How does an antibody get hold of a set of strands where oily and aromatic side chains lie right beside charged ones? Covering nonpolar surface usually pays, but taking water away from a charge has a cost. That was the problem posed by our target, a DUF177 domain-containing protein from Chromatiales.

Here is the target sequence: MLTFPRTAQADPAEIESVFKEELAAMAPDELPLQRGMAHGSVADGERLSAMVIRADIDADHVRIRAGLFFSSVVAGCACHNDPTPMAEEAEYCEASFEIERPGGSTVVRLLD

And here is the starting antibody Fv: VH: QVQLQESGPGLVAPSQSLSITCTVSGFSLTDSIINWVRQPPGKGLEWLGMIDGERYIFYNSALKSRLSISKDNSKSQVFLKMNSLHTDDTARYYCARDEKMVMAYWGQGTTLTVSS VL: DIVLTQSPASLSASVGETVTITCRASGNIGDHLAWYQQKQGKSPQLLVYYADYLADGVPSRFSGSGSGTQYSLKINSLQPEDFGSYYCQHIVANSTTFGGGTKLEIK

This is the structural model for those sequences.
């Protein structure tokens, strides 16, 4: 279950920064990065970064549209005894985060 | 106050390499997205590439083999390098900072002339 | 690879007129369209983002609209400071493109 409890309770002036901090602390596999990939074979969200495009706040929800920057790797067949590093590709996708207040239960949807 | 300023060599011979520096102030480069855009004399805007706060880099695919973007957060500088210059690379070169994925803040630009 | 086609390429109009500039995308880009104004000798300035949101400080006589593949910038009651070039842009991190521009001149 994906949750953003700090974001759900943040003041409007701080919501974008709190969201970015909470997202950065999240395990990457909780996000649909694999479906958002355009170039590589395997999504790698270890150094995920986000830009908040829009935040809409009401009494019951915080709704965030964010751009997500992450990497992917091209899974290759040259892995045993080969010092060649796997190729990395920069990836970008957009997602909406619908965060319920005050508990922070969240639905993430990829945007086209 | 957000400011970006480009500086470069002005005049370069064909087949040489270009290096342009974007020096920023009034915001943290570490957390920012910076784009490079050029405009040939009398022509439109052409996006060259971008670098984000985690150093993910995207390039215009038509120019990718000749471009390199990098940054130094401690100096508040972003660098554009382009090799194998031709006269068609004559243009005004801009850096711009994104806000909400759009180029909200632009430098004044610096002109590059590629001529024998 | 999205291509943006702006029309008209140039336009003459008088102060006080209303004009519309169009941008057509070669494929569906949703709301991922921005507009920029560039006065002669100056850097571009953001006018509209995500198809219809006005950037801070932009006068309300400017408005953007459109979706899918067809977008417009409308300027009501032209002012002397509105003359210059206008560019649309597809908002995307890894393949962003600009339209060819529309030059708006005083008649």
């Amino acid at each position: 279950m994906l949750t953003f409890p700090r974001t759900a309770q943040a003041d409007p002036a701080e919501i974008e920064s709190v969201f970015k901090e909470e997202l950065a602390a999240m395990a990457p596999d909780e996000l649909p990065l694999q479906r958002g990939m355009a170039h590589g074979s395997v999504a790698d969200g270890e150094r995920l970064s986000a830009m908040v495009i829009r935040a809409d706040i009401d009494a019951d929800h915080v709704r965030i549209r964010a751009g997500l920057f992450f990497s992917s790797v091209v899974a290759g067949c040259a892995c045993h005894n080969d010092p060649t590093p796997m190729a990395e590709e920069a990836e970008y996708c957009e997602a909406s985060f619908e965060i319920e207040r005050p508990g922070g239960s969240t639905v993430v949807r990829l945007l086209d | 106050q957000v400011q970006l300023q480009e500086s470069g060599p002005g005049l370069v011979a064909p087949s040489q390499s270009l290096s342009i520096t974007c020096t920023v102030s009034g915001f943290s480069l570490t957390d920012s997205i910076i784009n490079w855009v050029r405009q040939p004399p009398g022509k439109g805007l052409e996006w060259l590439g971008m670098i984000d706060g985690e150093r993910y880099i995207f390039y215009n695919s038509a120019l990718k083999s000749r471009l390199s973007i990098s940054k130094d957060n401690s100096k508040s500088q972003v660098f554009l390098k382009m090799n194998s210059l031709h006269t068609d690379d004559t243009a005004r070169y801009y850096c711009a900072r994104d806000e909400k994925m759009v180029m909200a803040y632009w430098g004044q630009g610096t002109t590059l002339t590629v001529s024998s | 690879d999205i291509v943006l086609t702006q029309s008209p390429a140039s336009l003459s109009a008088s102060v006080g007129e209303t004009v519309t500039i169009t941008c057509r995308a070669s494929g569906n880009i949703g709301d991922h369209l921005a507009w920029y104004q560039q006065k002669q000798g100056k850097s571009p300035q953001l006018l509209v983002y995500y198809a219809d949101y006005l950037a801070d400080g932009v006068p309300s006589r400017f408005s953007g609209s459109g979706s899918g593949t067809q977008y417009s910038l409308k300027i009501n009651s032209l002012q002397p400071e509105d003359f210059g070039s206008y560019y649309c842009q597809h908002i995307v991190a890894n393949s962003t493109t600009f339209g060819g521009g529309t030059k708006l001149e005083i008649k």

Every structure and outcome I describe was computed from a predicted interface, and none was measured. Numbering runs sequentially along each chain, with H: and L: marking the antibody's heavy and light chains. Residues without a prefix belong to the target.

At the outset, the heavy chain covered Met51, Ile53, Phe69 and Tyr92, while the light chain met the charges of Arg54, Arg65 and Glu94. Each mutant was compared with the parent, meaning the best design at that moment.

The first mutant was L:N94S, and I'd call it neutral for predicted binding. In CDR-L3, L:Asn94 had only grazed His39, and serine found no lasting partner. Apparently there was little to lose by shortening this polar side chain. The starting design remained the parent.

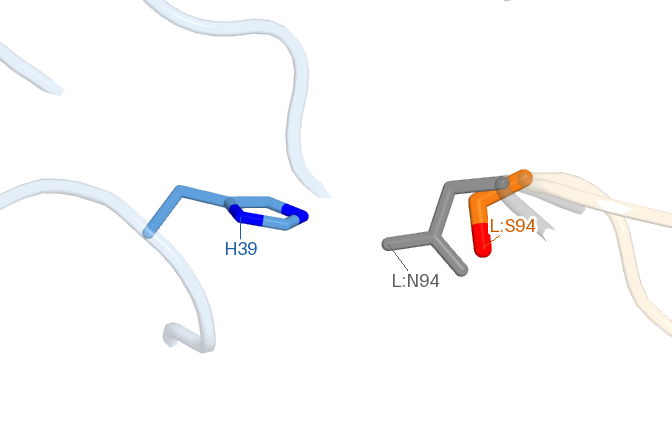
L:N94S is shown near His39, with the old side chain gray, the new one orange and the target residue blue. Only one of the repeated predictions is pictured each time, with dashes for its possible hydrogen bonds; the text goes by what most predictions agree on, which may be fewer bonds.

With H:E54N/H:K100Y/L:Y50R/L:Y53F, the modelled association deteriorated sharply. In the parent, H:Glu54 formed a salt bridge with Arg47, H:Lys100 leaned on Ile53, L:Tyr50 lay against Ile53 and Arg65, and L:Tyr53 hydrogen-bonded to Arg54. The mutant could not be placed reliably on the target, and this result alone could not divide the blame.

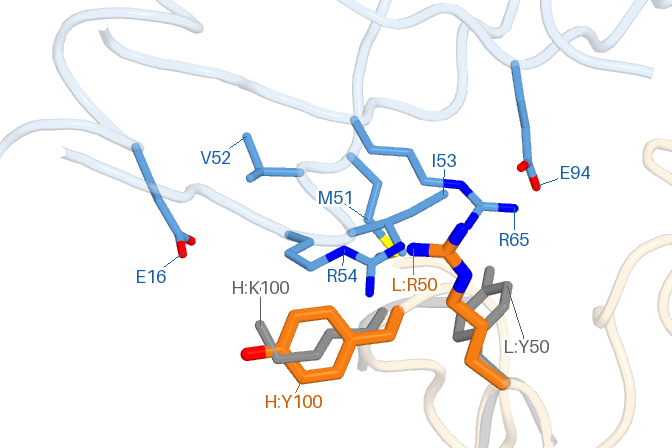
L:Y50R and H:K100Y are overlaid on the parent's pose, near Met51, Ile53, Arg54 and Arg65.

The L:Y50K mutant's predicted binding fell far below the parent's. The tyrosine ring in CDR-L2 had offered a broad face to Ile53 and Arg65, whereas lysine brought a flexible chain and a positive charge. No dependable pose emerged, so lost packing and repulsion from Arg65 are my inferences.

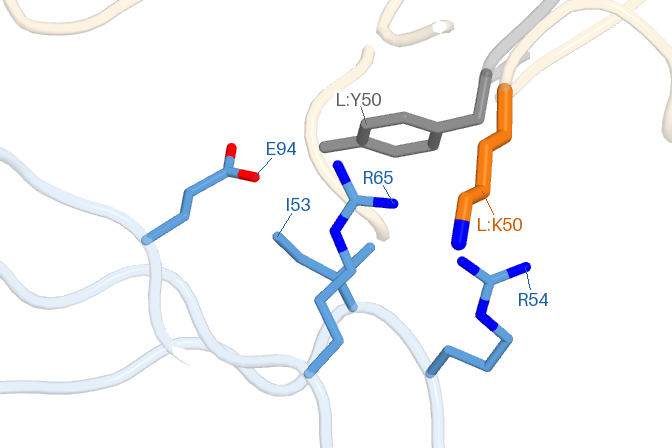
L:Y50K is overlaid on the parent's pose, with Ile53, Arg54, Arg65 and Glu94.

For L:Y50R alone, the model reported impaired binding, though the drop was less severe. Again the antibody's placement was uncertain. Arginine's flat guanidinium group may have imitated a ring somewhat better than lysine could, but it was no substitute for tyrosine against Ile53 and Arg65.

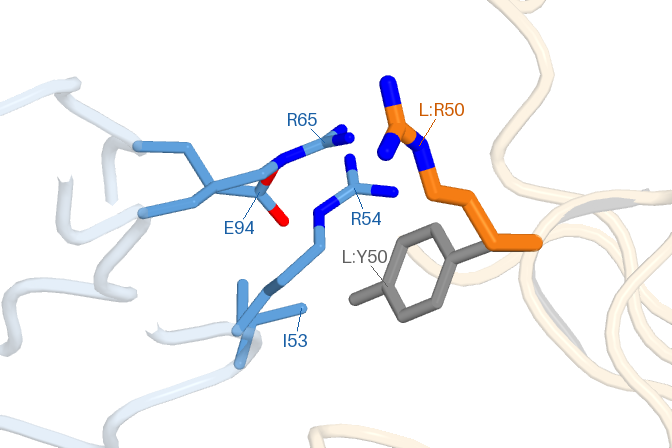
L:Y50R is laid onto the parent's pose, beside Ile53, Arg54, Arg65 and Glu94.

Next came L:D31K, which I'd call a heavy loser for predicted binding. In CDR-L1, L:Asp31 had made a salt bridge with Arg65, and the lysine version had no trustworthy pose. Reversing the charge probably turned an attraction into a repulsion. The parent was still the starting design.

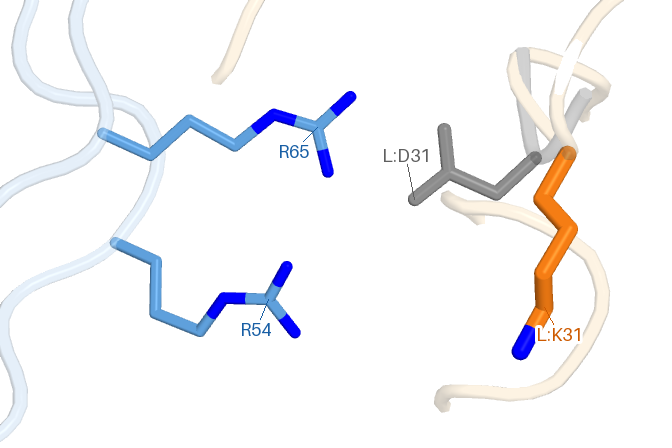
L:D31K is superimposed on the parent's pose, with Arg54 and Arg65.

With H:D52Y, the modelled association improved greatly. In CDR-H2, H:Asp52 had hydrogen-bonded to Ser49 and touched Phe69. Tyrosine gave up that bond and spread across Ser49, Met51 and Phe69. Nearby, H:Tyr56 gained a hydrogen bond to the Phe69 backbone while letting go of Ser71 and Ala90. Covering more nonpolar surface plausibly outweighed the losses, and this mutant became the parent.

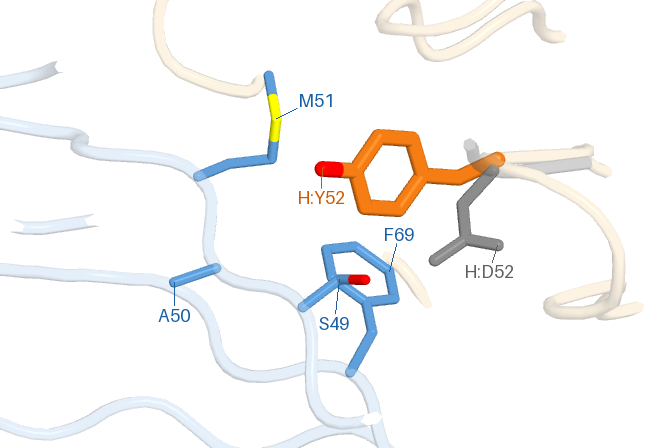
H:D52Y is shown with Ser49, Ala50, Met51 and Phe69.

The L:H32R mutant outperformed that parent in predicted binding. In CDR-L1, histidine had hydrogen-bonded to Glu94. Arginine made a salt bridge there and also reached the backbone of Leu111 and Asp112 with hydrogen bonds. It came close to Arg65, but having an acidic partner apparently made the like charge affordable. The mutation was carried forward.

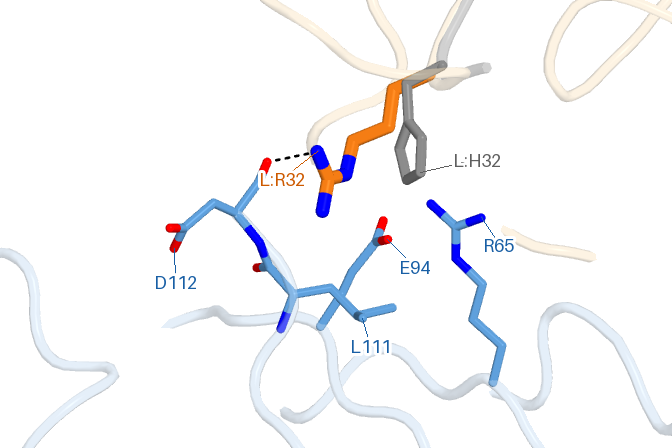
L:H32R is shown among Arg65, Glu94, Leu111 and Asp112.

For H:G53P/L:Y53D, the model returned improved binding. H:Gly53 had no stable contact, and proline only brushed Ser49. L:Tyr53 had packed against Arg54 and hydrogen-bonded to it, while aspartate scarcely reached it. These contacts did not explain the gain. Proline may have stiffened CDR-H2, or aspartate may have suited the positive surroundings, but neither was tested alone. Both joined the parent.

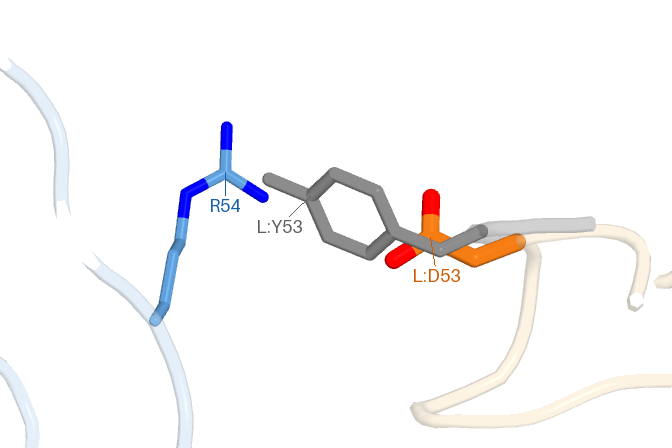
L:Y53D is shown beside Arg54.

Then came H:E54A, and I'd call it a big loser for computed binding. By now H:Glu54, in CDR-H2, had no steady target contact, and alanine actually gained a hydrogen bond from its backbone to Arg47. However, H:Tyr52 lost its packing on Met51, and H:Arg55 left Arg47. I suspect the loop settled differently, at a cost in this particular background. The parent kept its glutamate.

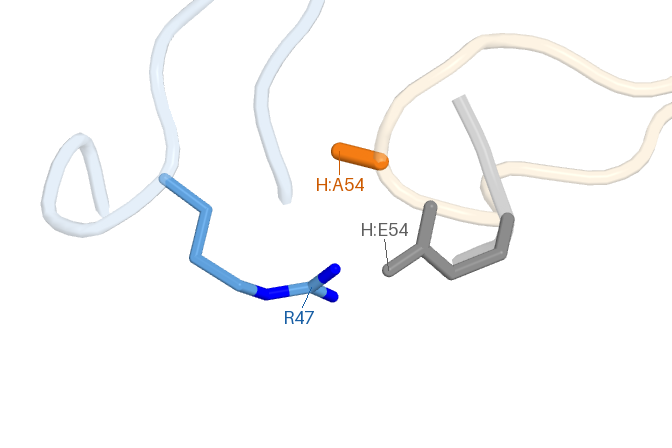
H:E54A is shown near Arg47, with the parent laid onto the mutant's pose.

With L:T96S, the predicted association weakened severely. Neither threonine nor serine at this CDR-L3 position held on to the target, so the contacts offered no explanation. The missing methyl group might have supported the loop's shape, but that is a guess. Threonine stayed.

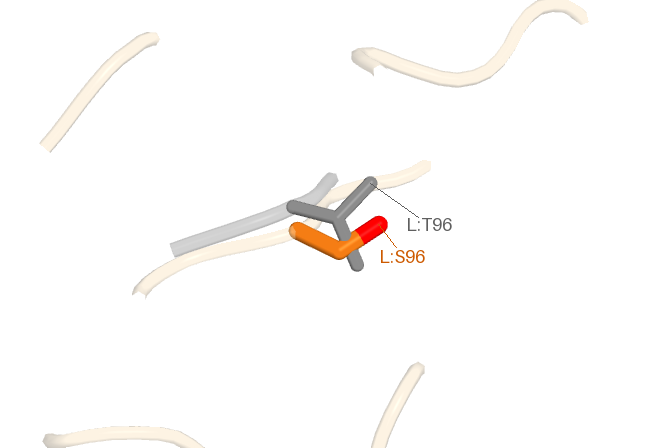
L:T96S is shown with no target residue close enough to draw.

The L:Y50G mutant's computed binding underperformed the parent's by a wide margin. Glycine removed the side chain resting on Ile53 and Arg65, and no convincing pose remained. Notice that it added no charge. Repulsion therefore could not explain all the losses at this position, and their common feature was the missing tyrosine.

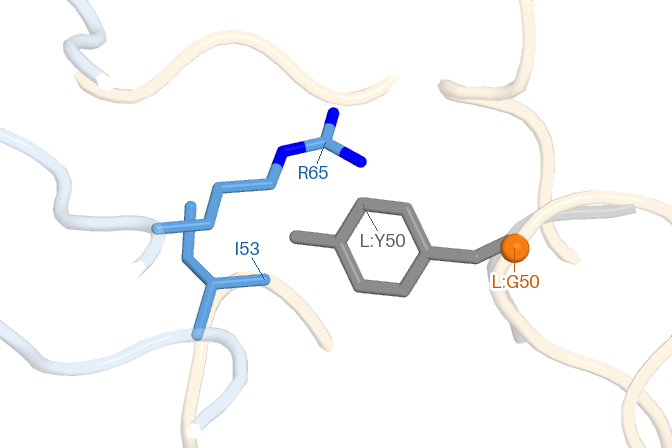
L:Y50G is overlaid on the parent's pose, with Ile53 and Arg65.

For H:R55Q, the model showed essentially unaltered binding. In CDR-H2, H:Arg55 had rested against Arg47 despite their like charges, while glutamine only skimmed Arg47 and Ser49. Perhaps the relief from repulsion cancelled the lost packing. The mutation was not kept.

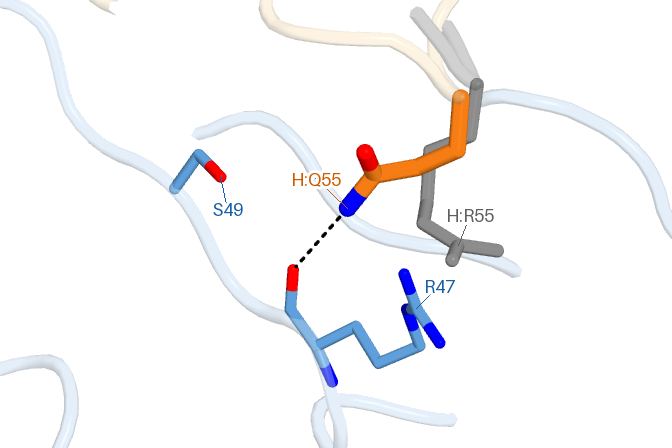
H:R55Q is shown with Arg47 and Ser49.

As for H:M50V/H:K100G/H:M101N/L:I91R, I'd call it a major loser for predicted binding. In CDR-H3, H:Met101 had nestled among Met51, Ile53, Phe69 and Tyr92, whereas asparagine merely grazed Met51. H:Val50 lost the contact with Phe69, H:Gly100 lost Ile53, and L:Arg91 found no partner where isoleucine had brushed Glu94. H:Ile33 also came away from Met51 and Phe69. A new salt bridge from H:Lys64 to Glu89 evidently could not make up for the stripped nonpolar packing, although no single mutation could be blamed. The parent stood.

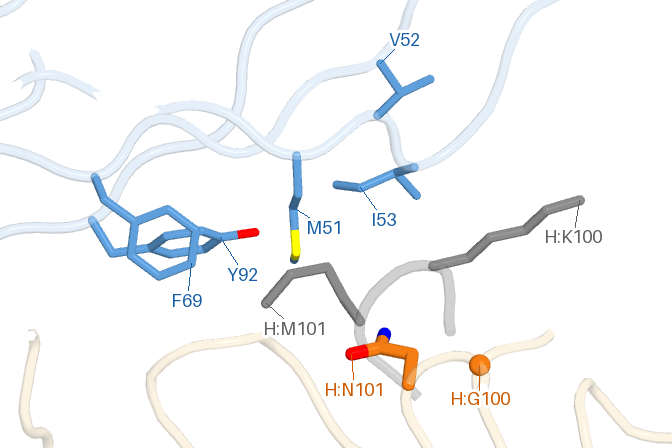
H:M101N and H:K100G are shown with Met51, Val52, Ile53, Phe69 and Tyr92.

With H:Y52D/H:E54A/L:V92F/L:N94S, the modelled association improved. H:Tyr52 had covered Met51 and by then hydrogen-bonded to the Ala50 backbone. The restored aspartate traded those contacts for its old bond to Ser49 and still touched Phe69. H:Ala54 again bonded through its backbone to Arg47, and H:Tyr56 gained packing on Arg47 and Ser71. In CDR-L3, L:Phe92 took over from valine against Tyr92, while L:Ser94 touched that ring more lightly than asparagine had.

So a mutation that had hurt alone, together with the reversal of one that had helped, appeared in a better design. Perhaps alanine suited a loop carrying H:Asp52 better than one carrying H:Tyr52, or perhaps the new phenylalanine paid for both. The effects could not be separated, and all four mutations were carried forward.

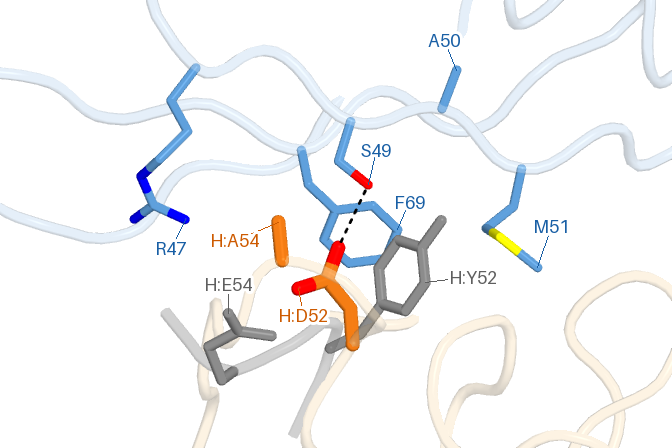
H:Y52D and H:E54A are shown with Arg47, Ser49, Ala50, Met51 and Phe69.

The L:R32P mutant's predicted binding trailed far behind this parent's. Arginine had bridged to Glu94 and hydrogen-bonded to the Asp112 backbone. Proline could do neither, made only glancing contact with Arg65 and Glu94, and may also have distorted CDR-L1. Arginine was retained.

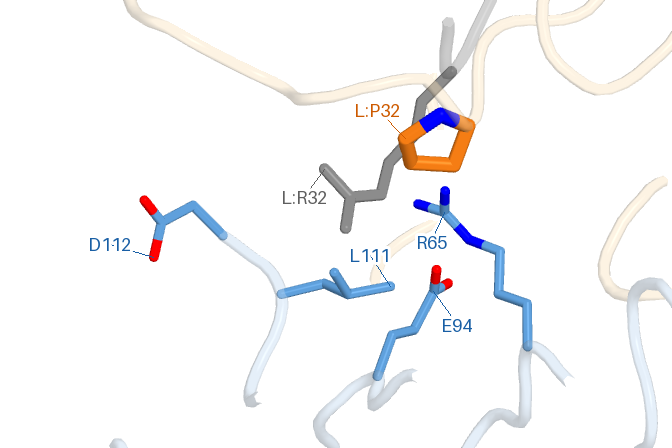
L:R32P is shown with Arg65, Glu94, Leu111 and Asp112.

The best design overall thus differed from the start by H:G53P/H:E54A/L:H32R/L:Y53D/L:V92F/L:N94S. Its predicted binding was far better than the starting design's, and its interface was modelled with confidence.

Here is its sequence: VH: QVQLQESGPGLVAPSQSLSITCTVSGFSLTDSIINWVRQPPGKGLEWLGMIDPARYIFYNSALKSRLSISKDNSKSQVFLKMNSLHTDDTARYYCARDEKMVMAYWGQGTTLTVSS VL: DIVLTQSPASLSASVGETVTITCRASGNIGDRLAWYQQKQGKSPQLLVYYADDLADGVPSRFSGSGSGTQYSLKINSLQPEDFGSYYCQHIFASSTTFGGGTKLEIK

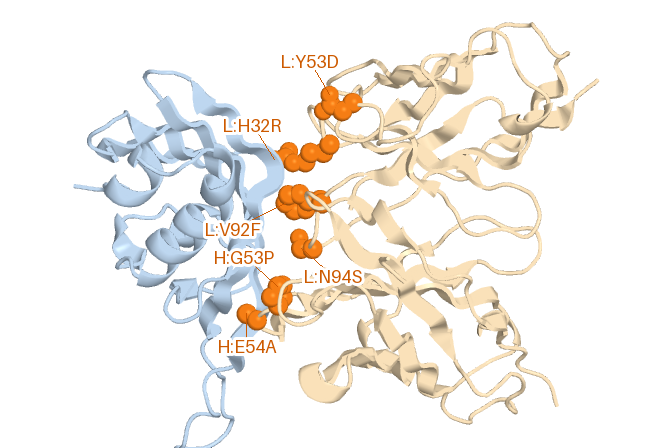
The final complex is shown with the target pale blue, the antibody pale orange and the side chains that differ from the start as orange spheres.

So what did this target want? The predictions favored nonpolar and aromatic cover over Met51, Ile53, Phe69 and Tyr92, supplied by H:Ile33, H:Met50, H:Tyr56, H:Phe58 and H:Met101, with H:Pro53, L:Phe92 and L:Ala93 alongside. Against Ile53 and Arg65, they preferred L:Tyr50 to every replacement tried. Around that patch they favored matched charges: L:Asp31 with Arg65, L:Arg32 with Glu94 and, in the final model, L:Asp53 with Arg54. Position H:52 could work with either tyrosine for packing or aspartate for hydrogen bonding, and was best judged together with its neighbors.

The predictions argued against lysine at L:31, positive or absent side chains at L:50, proline at L:32, and trimming several of the central packing residues at once. They also counselled care with residues that looked idle, since changing L:Thr96 or H:Glu54 alone was costly even when neither had a steady hold on the target.